The binder covers a largely helical face of its target, a death-on-curing family protein from Secundilactobacillus. Leucines, isoleucines, valines and alanines fill much of this surface, with charged residues around them. The binder is a 78-residue miniprotein that meets it with two helices. All structures and effects on binding described here come from computer prediction, not from experiment.

Target sequence: MRYLTADELVAINSHLALKEGKQPGIAKAEQLNKIIAVPQANFYDHSLREMVANKTGFLLAAIISGKPFSTNNLQTAVIAVAALADLNDYELTFSTSQLADLAVELEHTDSEAIDYDRLFKLFDANLKMK

Starting binder: MSEEEKKKAKDLKIFIEFFSKRSMEKIRELFRLVRKLKKLGPDDAEEKFELEKALLKLFEDFSDEYDKYKKKQLKEKQ

Predicted structure:
């Protein structure tokens, strides 16, 4: 499976910040390092599909809850998960409303309260091979 | 969901709609340029400058397209 790098996540975030007149930046470097260094791999994940579903689900929650960037963490997260799926020959099939509502829900959920089992099932149900 | 949360969700829906109508091709190009830039050393200053310029162009093009999309959405509501 192909993973995103820190430089790629930073590039996505920088891509968003230009028009707002704000300096793009890493607000929490330790959180960014955790997101990159520990992709959530379940040892029961034996297929590429399962790995993509779990990793895209984790990545969404990790960026939104961890807030590694100074601005645009919601927007960065939704692009990042779409890009991660695409790099592995998958496409997320959430409606725009489903993905937006999930992202806002995660933003308002304490990191310790995130229900990862539910999240992984949502991504598994909303993933298709290209 | 609070009124502020509803507003954030609405704004994010517009953003996701814009992104999904644009090809993932720009993000793939962004990643390609980032990978090339990371491999360069101190002796590659001219190529580094050209890659940084290409990155800025991608950023500006995305921002301009998003602004046009937002204006079109506002105009269609009138």
């Amino acid at each position: 499976m192909r993973y995103l790098t820190a430089d790629e996540l930073v590039a996505i975030n920088s891509h968003l910040a230009l028009k707002e007149g704000k300096q793009p930046g890493i607000a929490k470097a330790e959180q960014l390092n955790k997101i990159i260094a520990v992709p959530q791999a379940n040892f029961y994940d034996h297929s590429l599909r399962e790995m993509v579903a779990n990793k895209t689900g984790f990545l969404l929650a990790a960026i939104i809850s961890g807030k590694p960037f100074s601005t645009n963490n919601l927007q960065t997260a939704v692009i990042a998960v779409a890009a991660l799926a695409d790099l592995n020959d998958y496409e997320l099939t959430f409606s725009t409303s489903q993905l937006a509502d999930l992202a806002v829900e995660l933003e308002h959920t304490d990191s310790e309260a995130i229900d990862y089992d539910r999240l992984f099932k949502l991504f598994d149900a909303n993933l298709k091979m290209k | 969901m609070s009124e502020e949360e509803k507003k954030k969700a609405k704004d994010l829906k517009i953003f996701i709609e814009f992104f999904s109508k644009r090809s993932m091709e720009k993000i793939r190009e962004l990643f390609r340029l980032v990978r090339k830039l990371k491999k360069l050393g101190p002796d590659d200053a001219e190529e580094k400058f050209e890659l940084e310029k290409a990155l800025l162009k991608l950023f500006e093009d995305f921002s301009d397209e998003y602004d046009k999309y937002k204006k079109k959405q506002l105009k269609e509501k009138q």

Each step makes changes to the best design so far, at first the starting binder, and is compared with it. Numbered positions always refer to the binder.

Q: What happens with I to F at position 16 and F to H at position 31, both in the first helix?

A: The design ranks far lower, and no reliable bound structure emerges. Binder I16 originally rests on target V78, T96, L99 and A100, and binder F31 on target L4, E8, I12, A83 and L87. Extra bulk at the first site or polarity at the second could spoil these mostly nonpolar fits.

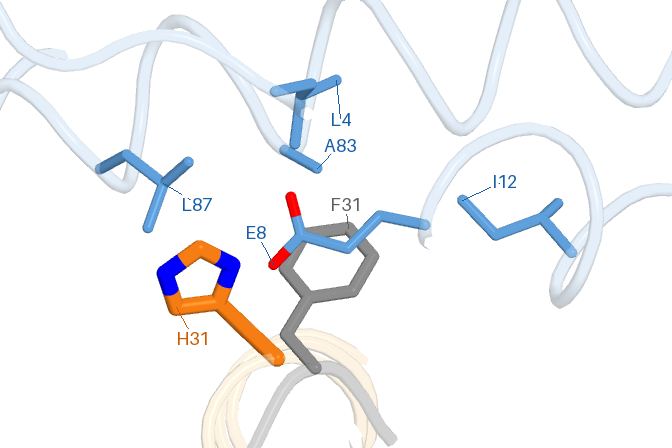
F to H at position 31 near target L4, E8, I12, A83 and L87, with the old side chain gray, the new one orange and the target blue. These views use one predicted model apiece and draw its polar contacts as dashes; only those that persist from model to model count as bonds in the text.

Q: How about R to W at position 28 and, in the second helix, F to L at position 62?

A: Predicted binding is weaker. The tryptophan hydrogen-bonds to target D86 and touches L87, but cannot replace the arginine's salt bridge to D86. The leucine only grazes target H15, where the phenylalanine lay against H15 and L16. Either loss may matter.

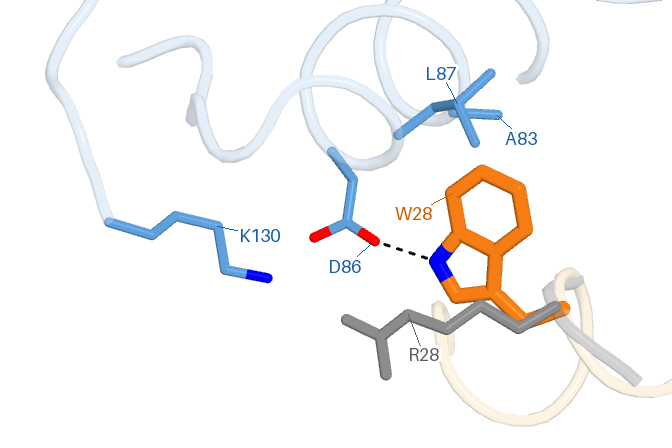
R to W at position 28, near target D86, L87 and K130.

Q: What follows from K to S at position 13 and V to Q at position 34?

A: The modelled interaction gets weaker. The short serine touches target T96 in place of S97 and A100, while the glutamine keeps target D7 and adds A11. Contacts also appear elsewhere, so they offer no clear explanation.

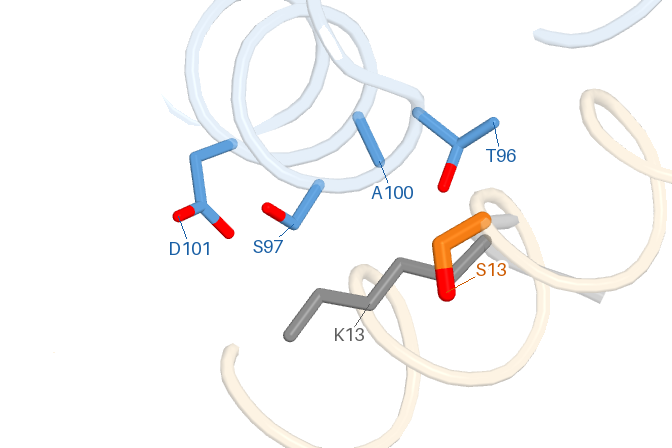
K to S at position 13, near target T96, S97 and A100.

Q: And F to Y at position 31 with K to S at position 38?

A: This pair is expected to reduce affinity sharply. The tyrosine keeps target L4 and L87 but loses E8, I12 and A83, perhaps because its hydroxyl is hard to accommodate there. The serine gives up the lysine's salt bridge to target D7.

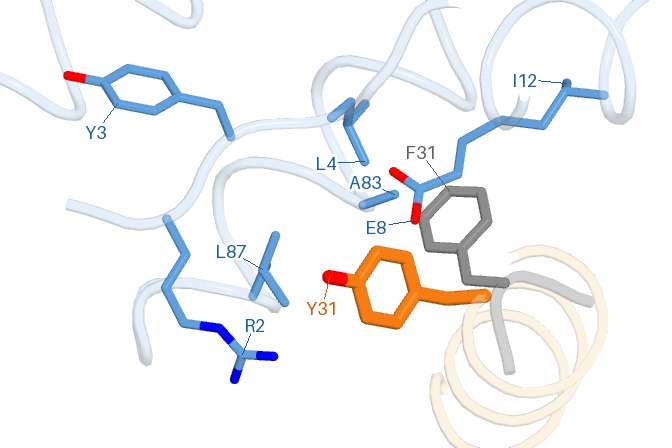
F to Y at position 31, near target L4, E8, I12, A83 and L87.

Q: What comes of L to A at position 12 and I to R at position 16?

A: The design ranks far lower, with no dependable placement on the target. Alanine is probably too short to cover target L74, Q75, V78 and A100 as the leucine does, and arginine brings a charge to the isoleucine's largely nonpolar site.

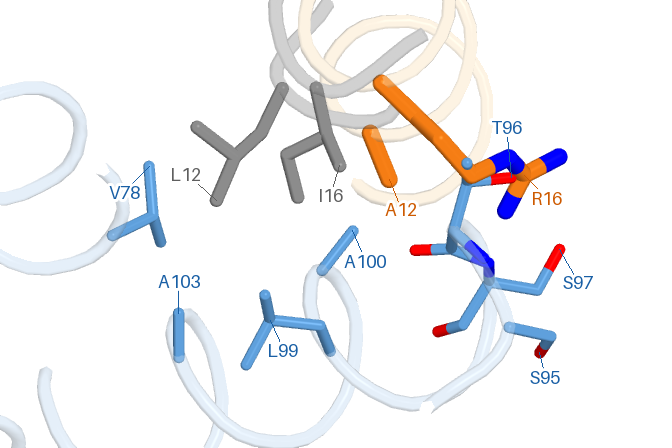
L to A at position 12 and I to R at position 16, laid onto the earlier design's pose near target V78, T96, L99 and A100.

Q: How does the second helix take F to P at position 59 and F to K at position 62?

A: Predicted binding is weaker. Between them, the rings covered target S14, H15 and L16. Both replacements touch target K19, whose salt bridges to binder D64 and D67 disappear. Proline may distort the helix, and the new lysine may repel target K19.

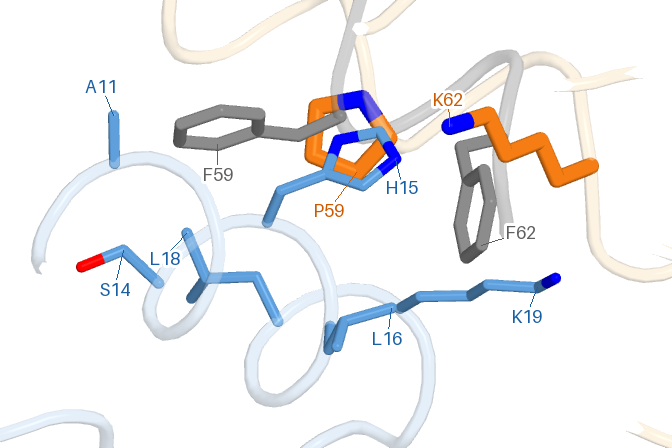
F to P at position 59 and F to K at position 62, near target S14, H15, L16 and K19.

Q: What about F to L at both position 19 and position 62?

A: The modelled interaction gets weaker. At 19, the leucine still meets target I79, but at 62 it again loses L16 and scarcely reaches H15. That makes position 62 the likelier cause, though it is not changed alone.

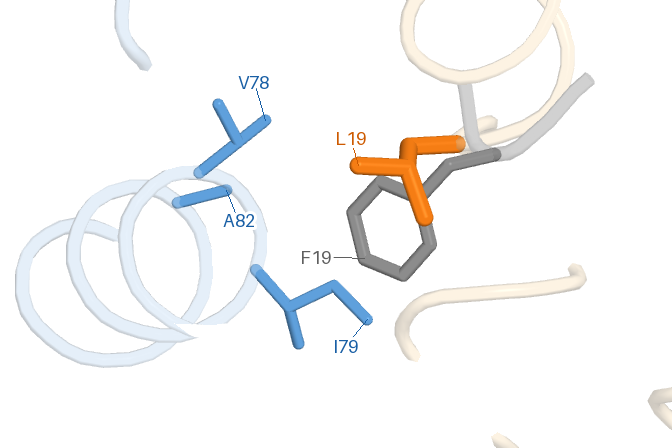
F to L at position 19, near target V78, I79 and A82.

Q: What is the effect of L to F at position 30 and E to F at position 60?

A: The design ranks about the same. The ring at 30 keeps target A11 and I12 and extends to H15, while the one at 60 finds no lasting partner. Binder L12 loses target Q75 and V78, possibly offsetting any gain.

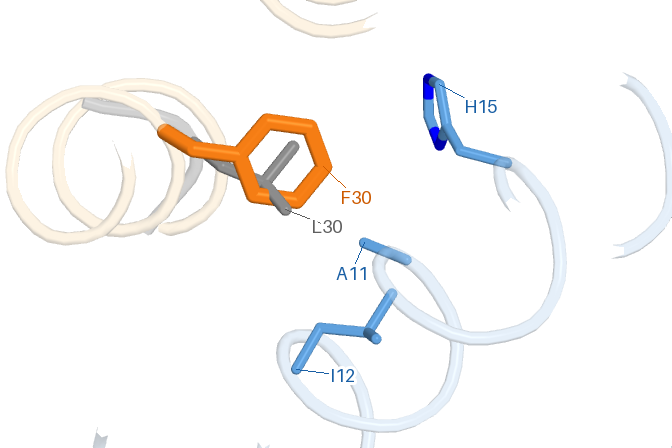
L to F at position 30, near target A11, I12 and H15.

Q: Where do L to Y at position 12 and R to Q at position 28 lead?

A: The design ranks lower. The tyrosine keeps target L74, reaches V104 and hydrogen-bonds to E107, but leaves Q75, V78 and A100. The glutamine offers target D86 only a neutral hydrogen bond. The new bonds apparently fail to repay the lost packing and charge pairing.

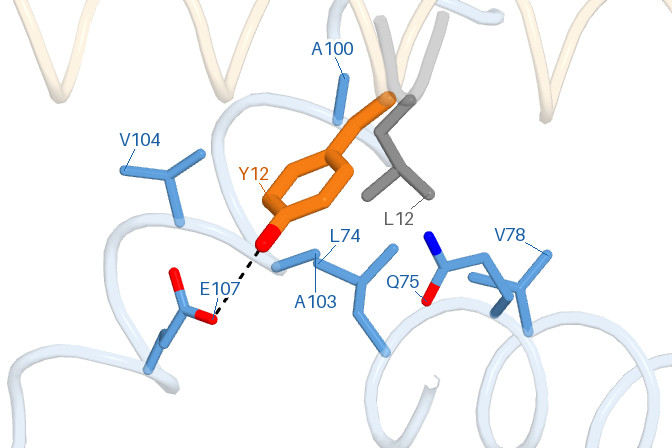
L to Y at position 12, near target L74, V78, A100, V104 and E107.

Q: What if F to L at position 19 joins L to F at position 30?

A: Predicted binding is much stronger, and this becomes the best design so far. The leucine touches target V78 as well as I79, and the phenylalanine adds H15 to A11 and I12. Binder V34 gains target E8 and A11, while binder E5 lets go of V104 and H108.

A smaller side chain at one site and a larger one at the other may seat the helix better. Both changes appeared earlier in pairs that brought no gain, so either they need each other or their former partners masked a benefit.

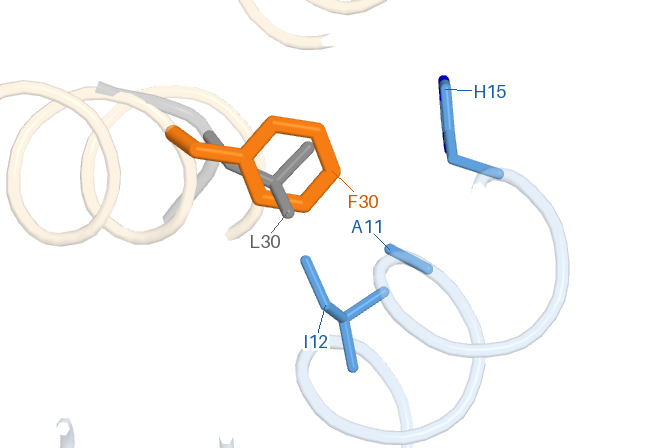
L to F at position 30, beside target A11, I12 and H15.

Q: With those changes carried forward, what do F to M at position 31 and L to Q at position 55 do?

A: Predicted binding is essentially unchanged, so neither is kept. Methionine loses target A83 but holds L4, E8 and I12, suggesting that a flexible nonpolar chain can stand in for the ring. The glutamine, in the second helix, settles against target H15, which the leucine only brushed.

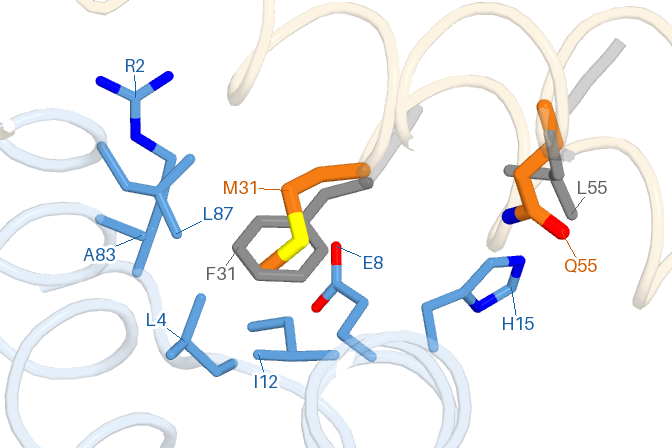
F to M at position 31 and L to Q at position 55, near target L4, E8, I12, H15 and A83.

Q: What happens with A to Y at position 9 and S to F at position 20?

A: The modelled interaction gets stronger, making this the best design so far. The alanine hardly reached target V104, whereas the tyrosine lies on A100, D101 and V104 and hydrogen-bonds to D101. The serine had no stable contact, whereas the phenylalanine meets target A82, L92 and L99. Both rings plausibly help by covering unused surface, though their shares cannot be separated.

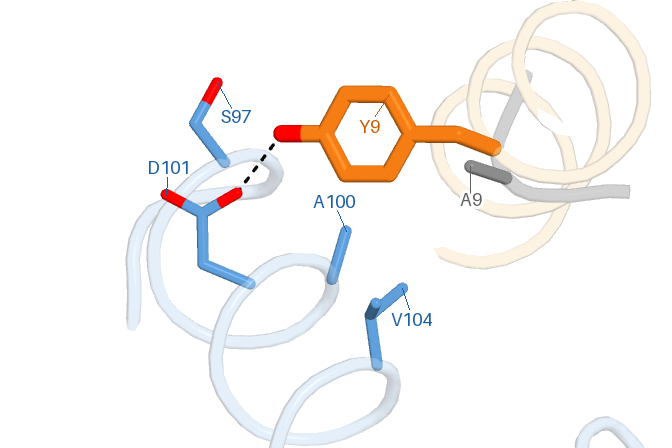
A to Y at position 9, near target A100, D101 and V104.

Q: Building on that design, what comes of L to F at position 12 and F to W at position 59?

A: The ranking barely moves, and the pair is not kept. The phenylalanine adds target L74, V78 and A103 to A100. The tryptophan keeps target I12, H15 and L16 and hydrogen-bonds to the H15 backbone, but loses K19. Both sites seem to tolerate extra bulk.

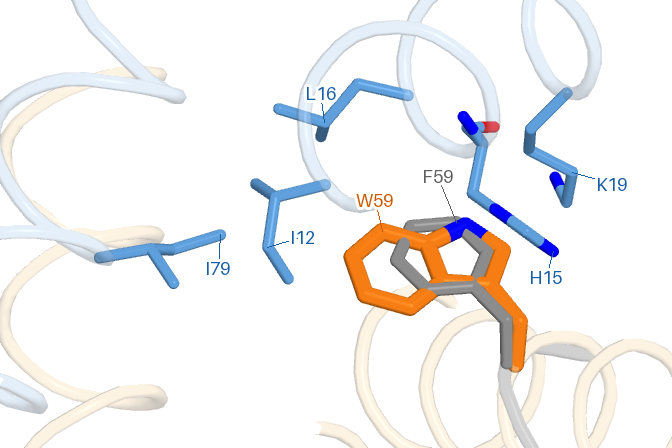
F to W at position 59, near target I12, H15, L16 and K19.

Q: How about Y to F at position 9 and F to Y at position 20?

A: These changes are expected to reduce affinity. Position 9 keeps its packing but loses the hydrogen bond to target D101. At 20, the tyrosine leaves target A82, L92 and L99 for F94, hydrogen-bonding to its backbone. The hydroxyl may be useful at 9, unwelcome at 20, or both.

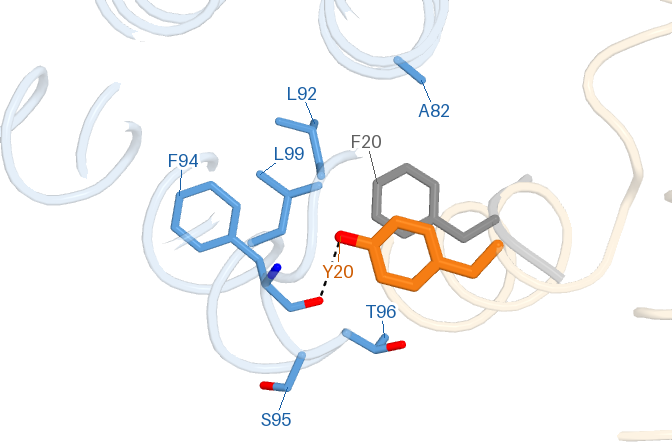
F to Y at position 20, near target A82, L92, F94 and L99.

Q: And F to Y at position 15 with S to D at position 63?

A: The design ranks lower. The tyrosine touches target Q75 and I79 just as the phenylalanine does, and the aspartate keeps target K19 while adding a hydrogen bond to H15. These contacts do not explain the drop, but binder I27 and F31 lose target I79 and binder F30 loses H15, hinting at disturbed packing.

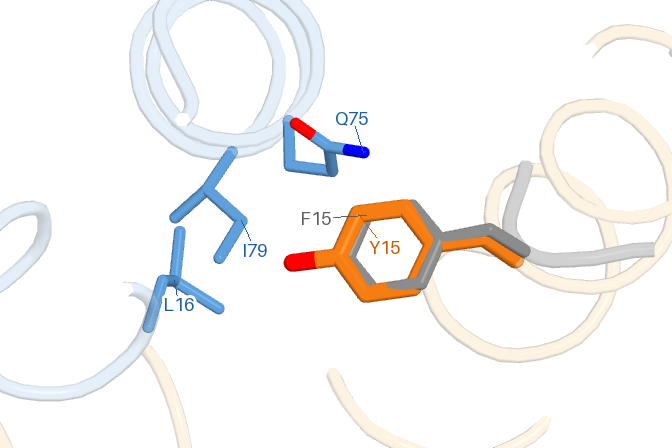
F to Y at position 15, near target L16, Q75 and I79.

Q: What follows from I to E at position 16 and R to Q at position 28?

A: Predicted binding is far weaker, and the complex cannot be modelled with confidence. The arginine's salt bridge to target D86 is no longer possible, but the same glutamine still allowed a bound structure earlier. Suspicion therefore falls on the glutamate, a charge aimed at target V78, L99 and A100.

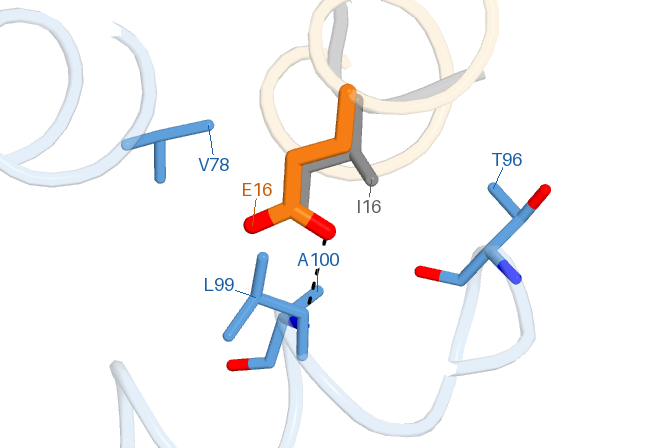
I to E at position 16, near target V78, T96, L99 and A100.

Q: What do K to Q at position 13 and E to D at position 60 bring?

A: The modelled interaction stays about level, and neither change is kept. The glutamine retains target T96 but loses A100. The aspartate forms a salt bridge to target K19, where the glutamate had no steady partner. Such a bridge may add little if it remains exposed to water.

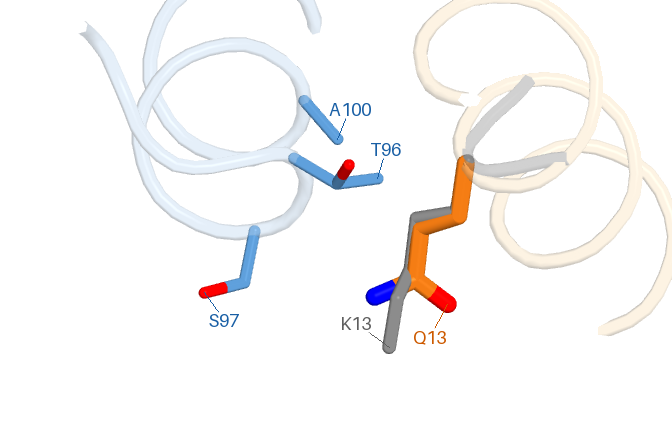
K to Q at position 13, near target T96, S97 and A100.

Q: What is the effect of L to F at position 19 and F to S at position 31?

A: The design ranks far lower. The restored ring at 19 touches target I79 but not V78. The serine loses target I12 and I79 and only skims E8 and A83, probably leaving a nonpolar patch unfilled. Both changes may contribute.

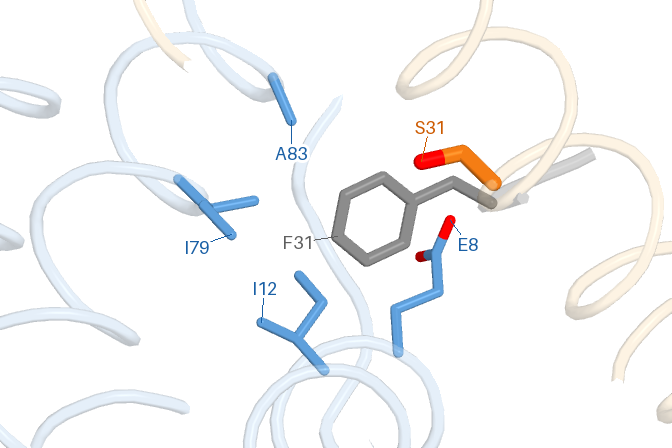
F to S at position 31, near target E8, I12, I79 and A83.

The overall best design carries A to Y at position 9, F to L at position 19, S to F at position 20 and L to F at position 30. It ranks far higher than the start, and its interface is predicted with confidence.

Final binder: MSEEEKKKYKDLKIFIEFLFKRSMEKIREFFRLVRKLKKLGPDDAEEKFELEKALLKLFEDFSDEYDKYKKKQLKEKQ

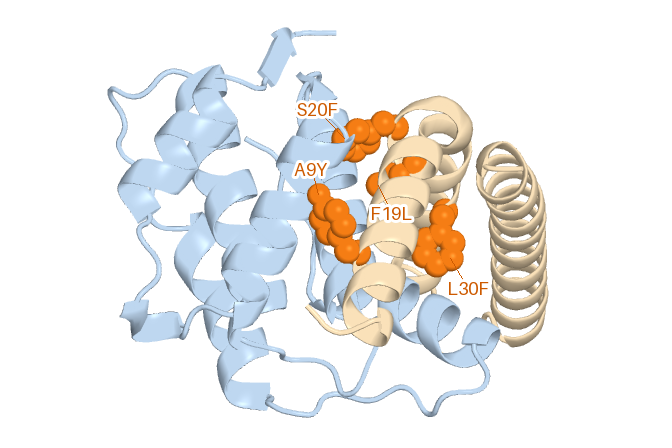
The final complex, with the target pale blue, the binder pale orange and side chains that differ from the start as orange spheres.

For this target, the predictions favor a first helix with a well-fitted nonpolar face. Isoleucine at 16 meets target V78, L99 and A100, and phenylalanine, or perhaps methionine, at 31 covers target I12. Leucine at 19 pairs well with phenylalanine at 30, as does tyrosine at 9, beside target D101, with phenylalanine at 20, against target A82, L92 and L99. Position 12 suits leucine or phenylalanine, and position 15 phenylalanine. The predictions also favor keeping arginine at 28 for target D86, lysine at 38 near target D7, and aromatic rings at 59 and 62 in the second helix.

Bearing in mind that every change was tested in a pair, the predictions argue against charge or added bulk at 16, polar groups at 31, hydroxyl-bearing rings at 12, 15 and 20, and proline at 59. New hydrogen bonds and salt bridges do not reliably raise the ranking, especially when nonpolar packing is lost along the way.